An antibody Fv against bacterial flavodoxin

The surface of flavodoxin that this antibody covers is built largely from loops, bordered by short stretches of helix and strand. One loop carries a tyrosine and a histidine, another holds a pair of tryptophans, and a third is rich in glycine and serine. Every structure and outcome described here comes from computational prediction, and none from a binding experiment.

The target sequence is: MSNFFVRLLSSMFAFSLIMSGSSVASAATSDTLVVYFSATGNTRAMATTISSALGADRYEIVPLEPYSEEDLNYHNESCRANSEQKDPALRPKLKALDADLTRYKTVILAYPLWWAEEPRIIDTFVESYDFSGKTVVPVCTSGGSGIEKSIENIKKNIRGKPSFKDGNRFSSHVTADEFKSWYDSL

The starting Fv is: VH: EVQLVESGGGVVQPGRSLRLSCAASGFTFSSYDMHWVRQAPGKGPEWVAVIFSDGSDTHSADSVKGRFTISRDNSFNTLYLQMNSLGPEDTAVYYCARDSGDDDDHFDFSPLPFWGQGTLVTVSS VL: QSVLTQPPSVSGAPGQRVTISCTGSSSKSLWILDVHWYQQLPGRAPKLLIFDSSVRPSGVPDRFSGSKSGTSASLAITGLQTEDEAYYYCQSIRPFSHILVFGGGTKVTVL

A model of the two together, with the target as the first chain:
């Protein structure tokens, strides 16, 4: 925690002048936003490819309490991440409530699957913002699970009742062409 | 080409021990979790044990817990299964299997995309 | 107690479609099961056929497909061929653990 905070402050000091204004990109460059959560970086890689392929803006969902390696060791039945998934009503807190969805017509929601479902931090996010009038395109990284249960849960919890496109699972190594081929078929 | 070659099987009397080995080649062995899976005659596979890529942690099925020990030597690309107090219910083909090595962001179960040919263990009275 | 149940056998004529179910074993199976499917030819080790319920690894023919509905998964073989005669196993995991679970297997017979 403290070493992480010190390193983040060093790079975040220059970037925190930008980040504190959450308006660092003074205007949306697209009507599409890629919103993602990534615990270890693989979903962030997928989200980066997607945003570059579409020319979309990105927003990272950051938990108030970062996940440690111990918290993510899902082979330990009692680890934090497993404990969170066992309680569908649990809502881990967001570090900030500074996303601006009002400028976007389409939200691509990218997340890893944890035991065939969305991480509970995704539920915190979709309950915290108004998605009225938007199109949501869910995408996930997964080793074995399909996206369908997570979409069902997100639809139940999301505020504003947006329209949903079919979602899909991708590798963290998805190419822009692979993603675009799928996306254009929606 | 990923290859996994099991050895050490044979016929033993109840109560005895065996040590199985699995020689791995064609991939970076130390990067993958490894499994033992057994299959009794006429039955489906039964998961036996897993060892993490660095050897730091192991888990085994309740049916073998306390009797079987999974281990690995990353210097020699070899997986082991020490089987003690063998009984007739342990009669099976024992397969070495490699985890898929999926990325770390998601929590799912990995498929086992690579299996060895198996080694037969027969426990007969 | 998590046991995956498969029918012991299915059969079809060449060119036809067969399906194999894989169902969680208990009334407490409230979880959506993700499954992997393995083909086992006589005298051979299991070979990964479908993972992530519906994804084919490279080299697996498109006549093999997987799907999931609720707590049940299905493997379908269309355009059935004589070389498809084998045992087929589903695999899942006990949730929140490292314990892998396999089905008892389904023999596919090509008539």
């Amino acid at each position: 925690m403290s070493n992480f905070f010190v390193r983040l402050l060093s790079s975040m000091f220059a970037f925190s002048l930008i980040m504190s204004g959450s308006s660092v990109a003074s205007a949306a460059t697209s009507d599409t936003l890629v919103v993602y959560f990534s615990a270890t970086g693989n979903t962030r890689a997928m989200a980066t490819t997607i945003s570059s392929a579409l020319g979309a803006d990105r927003y990272e969902i950051v938990p108030l309490e970062p996940y440690s390696e111990e918290d993510l060791n899902y082979h330990n039945e009692s680890c934090r991440a497993n404990s969170e998934q066992k309680d569908p009503a649990l809502r881990p807190k967001l570090k900030a409530l500074d996303a601006d969805l009002t400028r976007y017509k389409t939200v691509i929601l990218a997340y890893p699957l944890w035991w065939a479902e969305e991480p509970r931090i995704i539920d915190t996010f979709v309950e915290s913002y108004d998605f009225s009038g938007k199109t949501v395109v869910p995408v996930c990284t997964s080793g074995g699970s399909g996206i369908e249960k997570s979409i069902e849960n997100i639809k139940k919890n999301i505020r504003g009742k947006p329209s949903f496109k079919d979602g899909n699972r991708f590798s963290s190594h998805v190419t822009a062409d692979e993603f675009k081929s799928w996306y254009d078929s929606l | 080409e990923v290859q996994l070659v099991e050895s050490g099987g044979g016929v033993v009397q109840p109560g005895r021990s065996l040590r199985l080995s699995c020689a791995a080649s064609g991939f970076t062995f130390s990067s993958y979790d490894m499994h033992w899976v057994r299959q009794a005659p006429g039955k489906g596979p039964e998961w036996v044990a897993v060892i993490f890529s660095d050897g730091s942690d192991t888990h085994s099925a309740d049916s073998v817990k306390g009797r079987f020990t999974i281990s690995r030597d990353n210097s020699f690309n070899t997986l082991y299964l020490q089987m003690n107090s063998l009984g007739p219910e342990d009669t099976a083909v024992y397969y070495c299997a490699r985890d898929s090595g999926d990325d770390d962001d998601h929590f799912d179960f990995s498929p086992l995309p690579f299996w060895g040919q198996g080694t037969l263990v027969t426990v007969s009275s | 107690q998590s046991v995956l149940t498969q029918p012991p056998s299915v059969s079809g004529a060449p060119g036809q479609r067969v399906t194999i179910s894989c169902t969680g074993s208990s009334s407490k199976s409230l979880w959506i099961l993700d499954v992997h499917w393995y083909q086992q030819l006589p005298g051979r080790a299991p070979k990964l056929l479908i993972f992530d319920s519906s994804v084919r690894p490279s080299g697996v023919p498109d006549r093999f497909s997987g799907s999931k509905s609720g707590t049940s998964a299905s493997l379908a073989i269309t355009g059935l061929q004589t070389e498809d005669e084998a045992y087929y196993y589903c695999q899942s995991i006990r949730p929140f653990s490292h314990i892998l679970v396999f089905g008892g297997g389904t023999k596919v017979t090509v008539l």

Antibody residues carry the prefix H: for the heavy chain or L: for the light chain, and are numbered sequentially along each chain. Residues without a prefix belong to flavodoxin. Each variant is made from, and compared with, the best design so far, called the template. The first template is the starting Fv, for which the prediction finds no reliable placement on the target.

The first variant combines H:Asp103 to Gly in CDR-H3 with L:Ser97 to Thr in CDR-L3, and is computed to be unfavorable. Glycine removes a charge and loosens the backbone, while threonine adds a methyl group. Neither design docks convincingly, so there are no contacts to explain the decline.

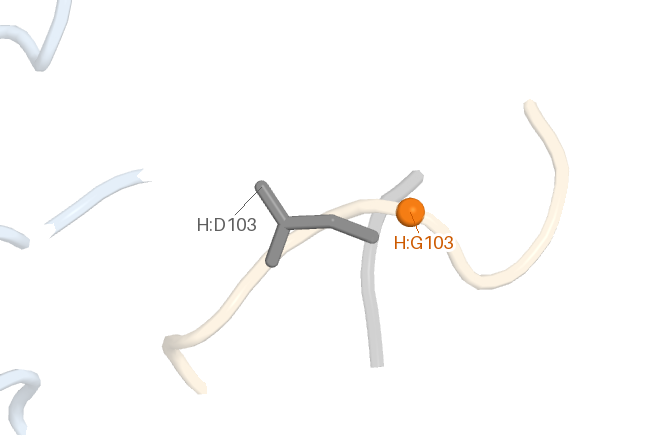
H:Asp103 to Gly, with the old side chain in gray and the new residue in orange; target residues, blue in the close-ups, are too distant to appear here. Here and below, any dashes link polar atoms that lie close in one sampled model; the text goes by what most predictions agree on, which may be fewer bonds.

With H:Asp102 to Asn and H:Asp103 to Ser, predicted affinity falls. Two neighboring carboxylates in CDR-H3 become neutral polar groups, and the placement of the Fv remains uncertain.

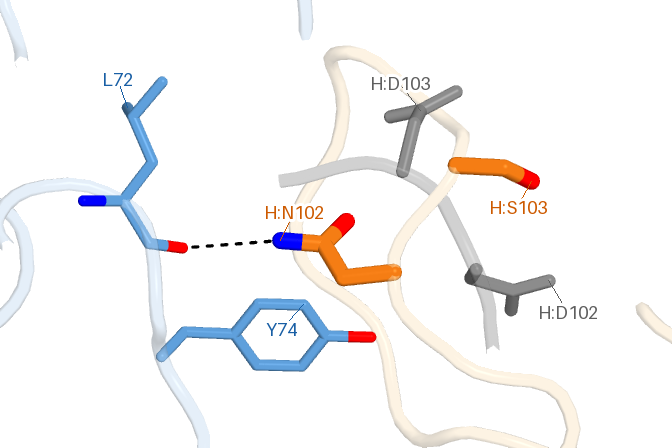
H:Asp102 to Asn and H:Asp103 to Ser near Leu72 and Tyr74, with the old binder overlaid on the new pose.

Pairing H:His106 to Lys with L:Ser97 to Thr is predicted to diminish binding. A flexible, positively charged side chain replaces an imidazole ring in CDR-H3, but without a dependable pose the loss cannot be traced to either mutation.

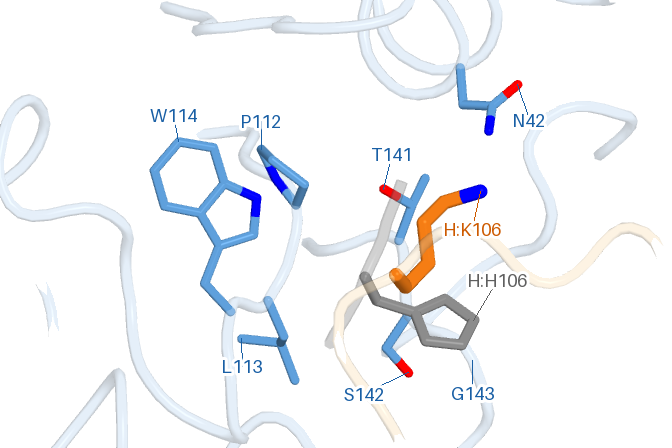
H:His106 to Lys, shown with Trp114, Thr141, Ser142 and Gly143.

A variant carrying L:Asp34 to Ser in CDR-L1 and L:Phe96 to Gln in CDR-L3 underperforms in silico. It gives up a negative charge and an aromatic ring for neutral polar side chains, and still finds no settled position.

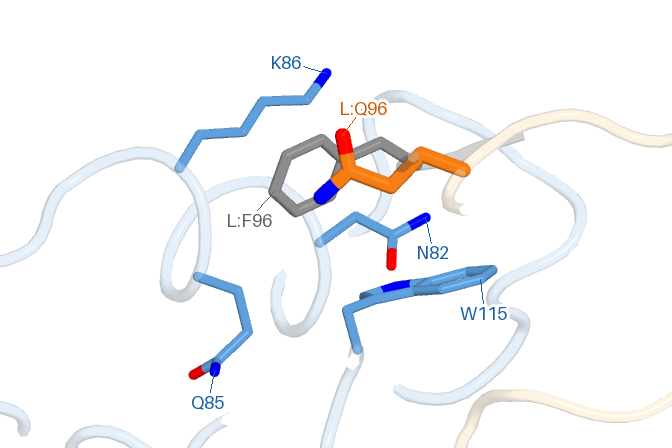
L:Phe96 to Gln, shown with Asn82, Gln85, Lys86 and Trp115.

Predicted affinity also falls for H:His106 to Arg together with H:Phe107 to Asn. This stretch of CDR-H3 loses its rings and becomes more polar. Less nonpolar surface is available for burial, although the uncertain pose leaves the cause open.

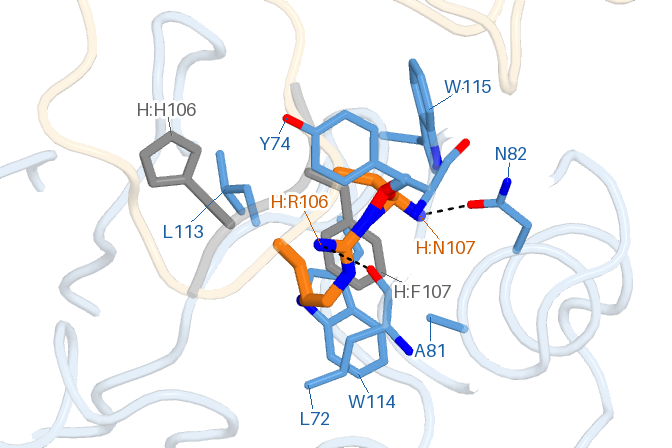
H:His106 to Arg and H:Phe107 to Asn, shown with Leu72, Tyr74, Trp114 and Trp115.

H:Asp103 to Asn with H:His106 to Leu is computed to be unfavorable. Here CDR-H3 becomes less acidic and more hydrophobic, yet no trustworthy interface appears.

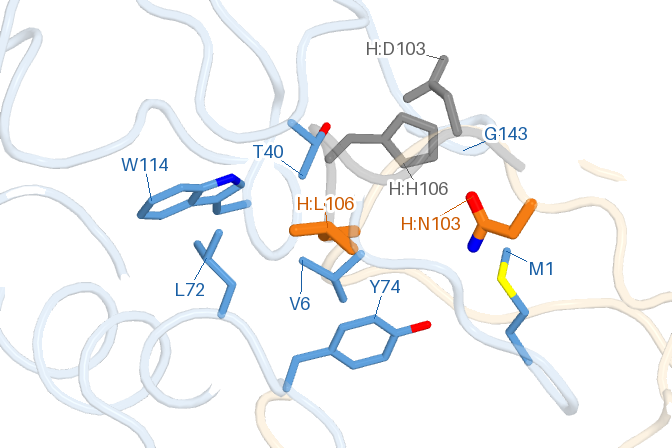
H:Asp103 to Asn and H:His106 to Leu, shown with Thr40, Leu72, Tyr74 and Trp114.

The combination of L:Phe96 to Trp and L:Ser97 to Leu is predicted to diminish binding. Both mutations add nonpolar bulk to CDR-L3, which does not suffice to fix the Fv on a site.

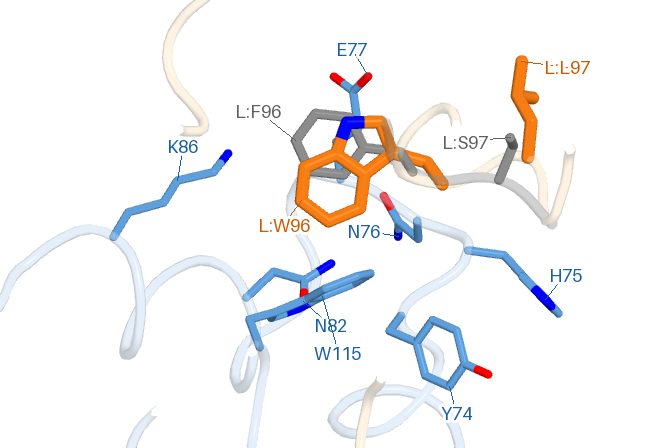
L:Phe96 to Trp and L:Ser97 to Leu near Glu77, Asn82, Lys86 and Trp115, with the old binder overlaid on the new pose.

When H:His106 to Lys is paired with L:Ile93 to Arg in CDR-L3, predicted affinity is essentially unchanged. The added positive charges leave the docking unresolved, and the starting Fv remains the template.

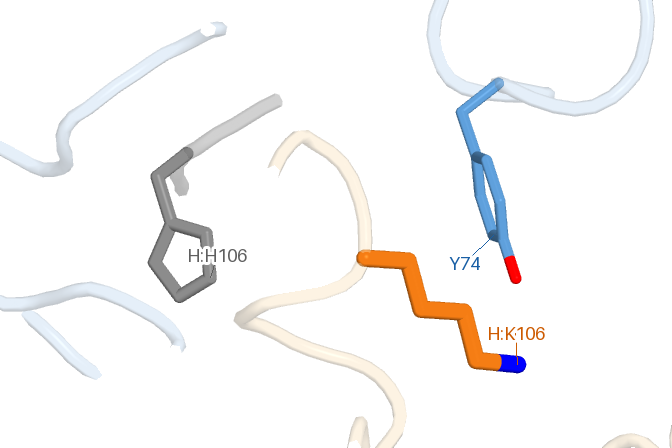
H:His106 to Lys beside Tyr74, with the old binder overlaid on the new pose.

H:Asp105 to Leu together with L:Phe96 to Trp underperforms in silico. CDR-H3 trades a carboxylate for a hydrocarbon and CDR-L3 receives a larger ring, again without a credible pose from which to read a cause.

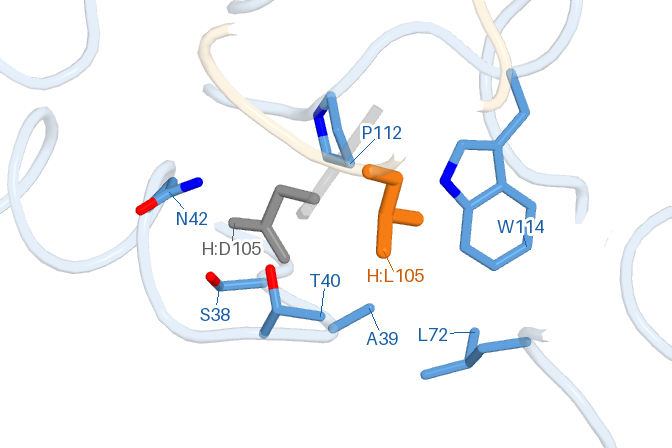
H:Asp105 to Leu, shown with Thr40, Asn42, Leu72 and Trp114.

H:Phe52 to Glu in CDR-H2, combined with H:Asp104 to Glu in CDR-H3, is predicted to boost binding. The Fv now has a pose whose contacts can be read. H:Glu104 forms a hydrogen bond to Asn42, while H:Glu52 only grazes Asn73 and His75. Glutamate reaches one methylene further than aspartate, which may bring a polar partner within range, but the contributions of the two mutations cannot be separated. This variant becomes the template.

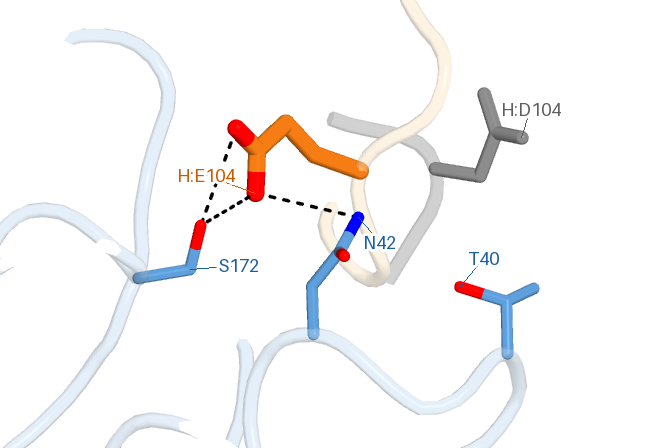
H:Asp104 to Glu, shown with Thr40, Asn42 and Ser172.

With H:Asp57 to Tyr in CDR-H2 and H:His106 to Lys, predicted affinity rises sharply. H:Asp57 made only a glancing contact with Asn73, whereas the tyrosine lies against His75, offering a broad face to the imidazole. H:His106 rested on Thr141 and Ser142 and formed a hydrogen bond to the Gly143 backbone. The lysine instead lies against Tyr74, whose ring suits a long aliphatic chain with a positive tip.

The Fv also shifts on the target. H:Glu52 gains hydrogen bonds to Tyr74 and His75, and H:Glu104 exchanges its bond to Asn42 for one to Ser171. The bonds from H:His59 to the His75 backbone and from the H:Asp103 backbone to Asn42 are lost. The gain plausibly reflects a closer fit around Tyr74 and His75. Since H:Lys106 appeared in two earlier variants that brought no improvement, any benefit from it probably depends on its context. Both mutations are carried forward.

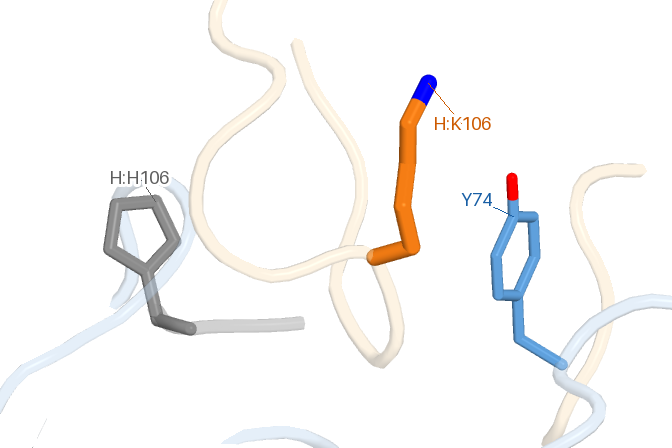
H:His106 to Lys beside Tyr74, with the old binder overlaid on the new pose.

H:Phe107 to Ile with L:Ile99 to Thr in CDR-L3 is computed to be strongly unfavorable. In the template, the phenylalanine nestles among Leu72, Tyr74, Cys79, Ala81, Asn82, Trp114 and Trp115, and its backbone forms a hydrogen bond with that of Trp115. Isoleucine keeps this bond, adds one to the Leu113 backbone and still touches the aromatic residues, but it no longer reaches Leu72, Cys79, Ala81 or Asn82. Neither side chain at L:99 has a lasting contact with the target.

The pose moves as well, breaking the hydrogen bonds of H:Glu52 to Tyr74 and His75 and of H:Glu104 to Ser171. In return, H:Val50 meets His75, and H:Tyr57 touches Asn76 and bonds to the His75 backbone. The likeliest reading is that a short, branched side chain underfills a pocket suited to a flat ring, although an indirect effect of L:Thr99 cannot be excluded. The template is retained.

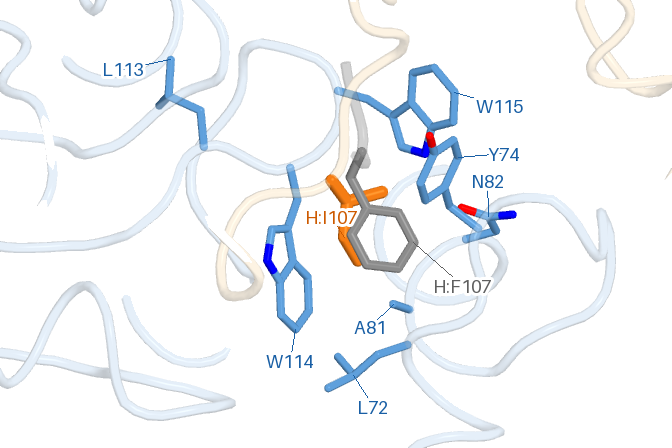
H:Phe107 to Ile among Leu72, Tyr74, Ala81, Asn82, Trp114 and Trp115.

A variant with H:Ser100 to Arg in CDR-H3 and L:Ser97 to Thr outperforms the template in silico. H:Ser100 had no persistent partner, while the much longer arginine reaches Gly144, where the absence of a side chain leaves the backbone accessible. L:Thr97 rests against Glu77, just as the serine did. The new arginine contact is the more evident explanation, particularly as L:Thr97 featured in two poorer variants, but neither mutation is tested alone. Both enter the template.

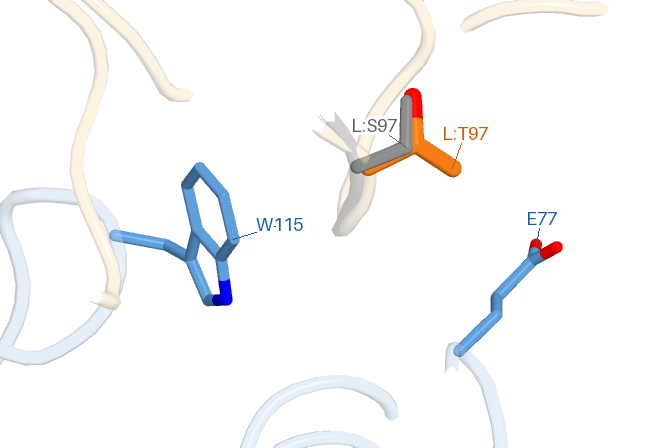
L:Ser97 to Thr, shown with Glu77 and Trp115.

H:Asp102 to Asn with H:Asp105 to Tyr is predicted to diminish binding. H:Asp102 formed a salt bridge with Arg169, and the neutral asparagine keeps no stable contact. H:Asp105 lay against Ser142, whereas the bulkier tyrosine merely brushes Gly143. Elsewhere, H:Arg100 gains a hydrogen bond to the Gly143 backbone and L:Ile32 meets Ala116. These gains apparently do not make up for the lost ion pair and packing, and the template stands.

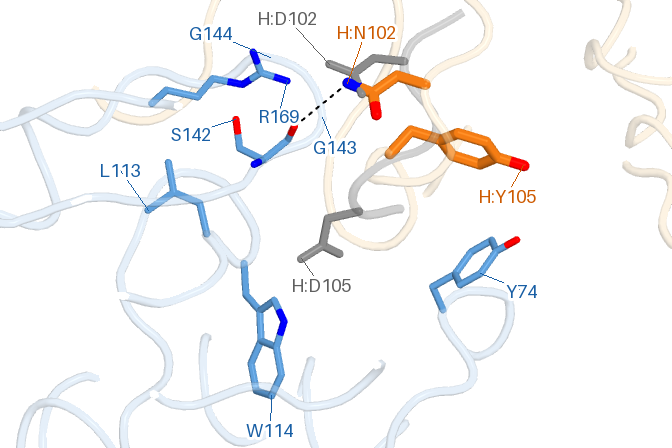
H:Asp102 to Asn and H:Asp105 to Tyr, shown with Ser142, Gly143, Gly144 and Arg169.

The best design overall therefore carries H:Glu52, H:Tyr57, H:Arg100, H:Glu104, H:Lys106 and L:Thr97. Its predicted binding is far better than that of the starting Fv, and its interface is modelled with confidence.

Its sequence is: VH: EVQLVESGGGVVQPGRSLRLSCAASGFTFSSYDMHWVRQAPGKGPEWVAVIESDGSYTHSADSVKGRFTISRDNSFNTLYLQMNSLGPEDTAVYYCARDRGDDEDKFDFSPLPFWGQGTLVTVSS VL: QSVLTQPPSVSGAPGQRVTISCTGSSSKSLWILDVHWYQQLPGRAPKLLIFDSSVRPSGVPDRFSGSKSGTSASLAITGLQTEDEAYYYCQSIRPFTHILVFGGGTKVTVL

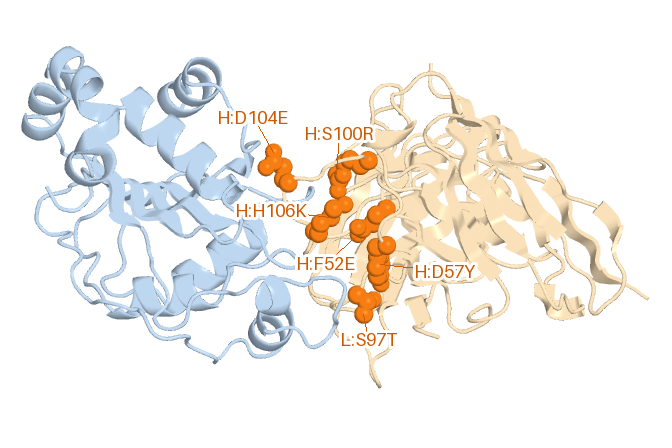
The complete complex, with flavodoxin in pale blue, the Fv in pale orange and the side chains that differ from the start as orange spheres.

The predictions favor a binder that fills the pocket lined by Leu72, Tyr74, Trp114 and Trp115 with an aromatic ring, as H:Phe107 does, while pairing its backbone with Trp115. The light chain surrounds Trp115 with nonpolar and ring-bearing side chains at L:Leu33, L:Ile93, L:Phe96 and L:His98. Tyr74 and His75 are well served by a hydrogen-bonding carboxylate at H:52, an aromatic ring at H:57 and a long lysine side chain at H:106.

Around this core, the modelled interface calls for polar partners. H:Glu104 bonds to Ser171 and Ser172 and, through its backbone, to Asn42. H:Asp108 bonds to the backbone from Gly143 to Ser145, with H:Arg100 reaching Gly144 alongside. Opposite charges meet where H:Asp102 pairs with Arg169 and L:Arg94 with Glu77. The changes to avoid, each tested only alongside another mutation, are replacing the ring at H:107 with a smaller side chain, neutralizing H:102 and putting a bulky residue at H:105. Simply stripping acids from CDR-H3 or enlarging the nonpolar residues of CDR-L3 finds no support in these predictions.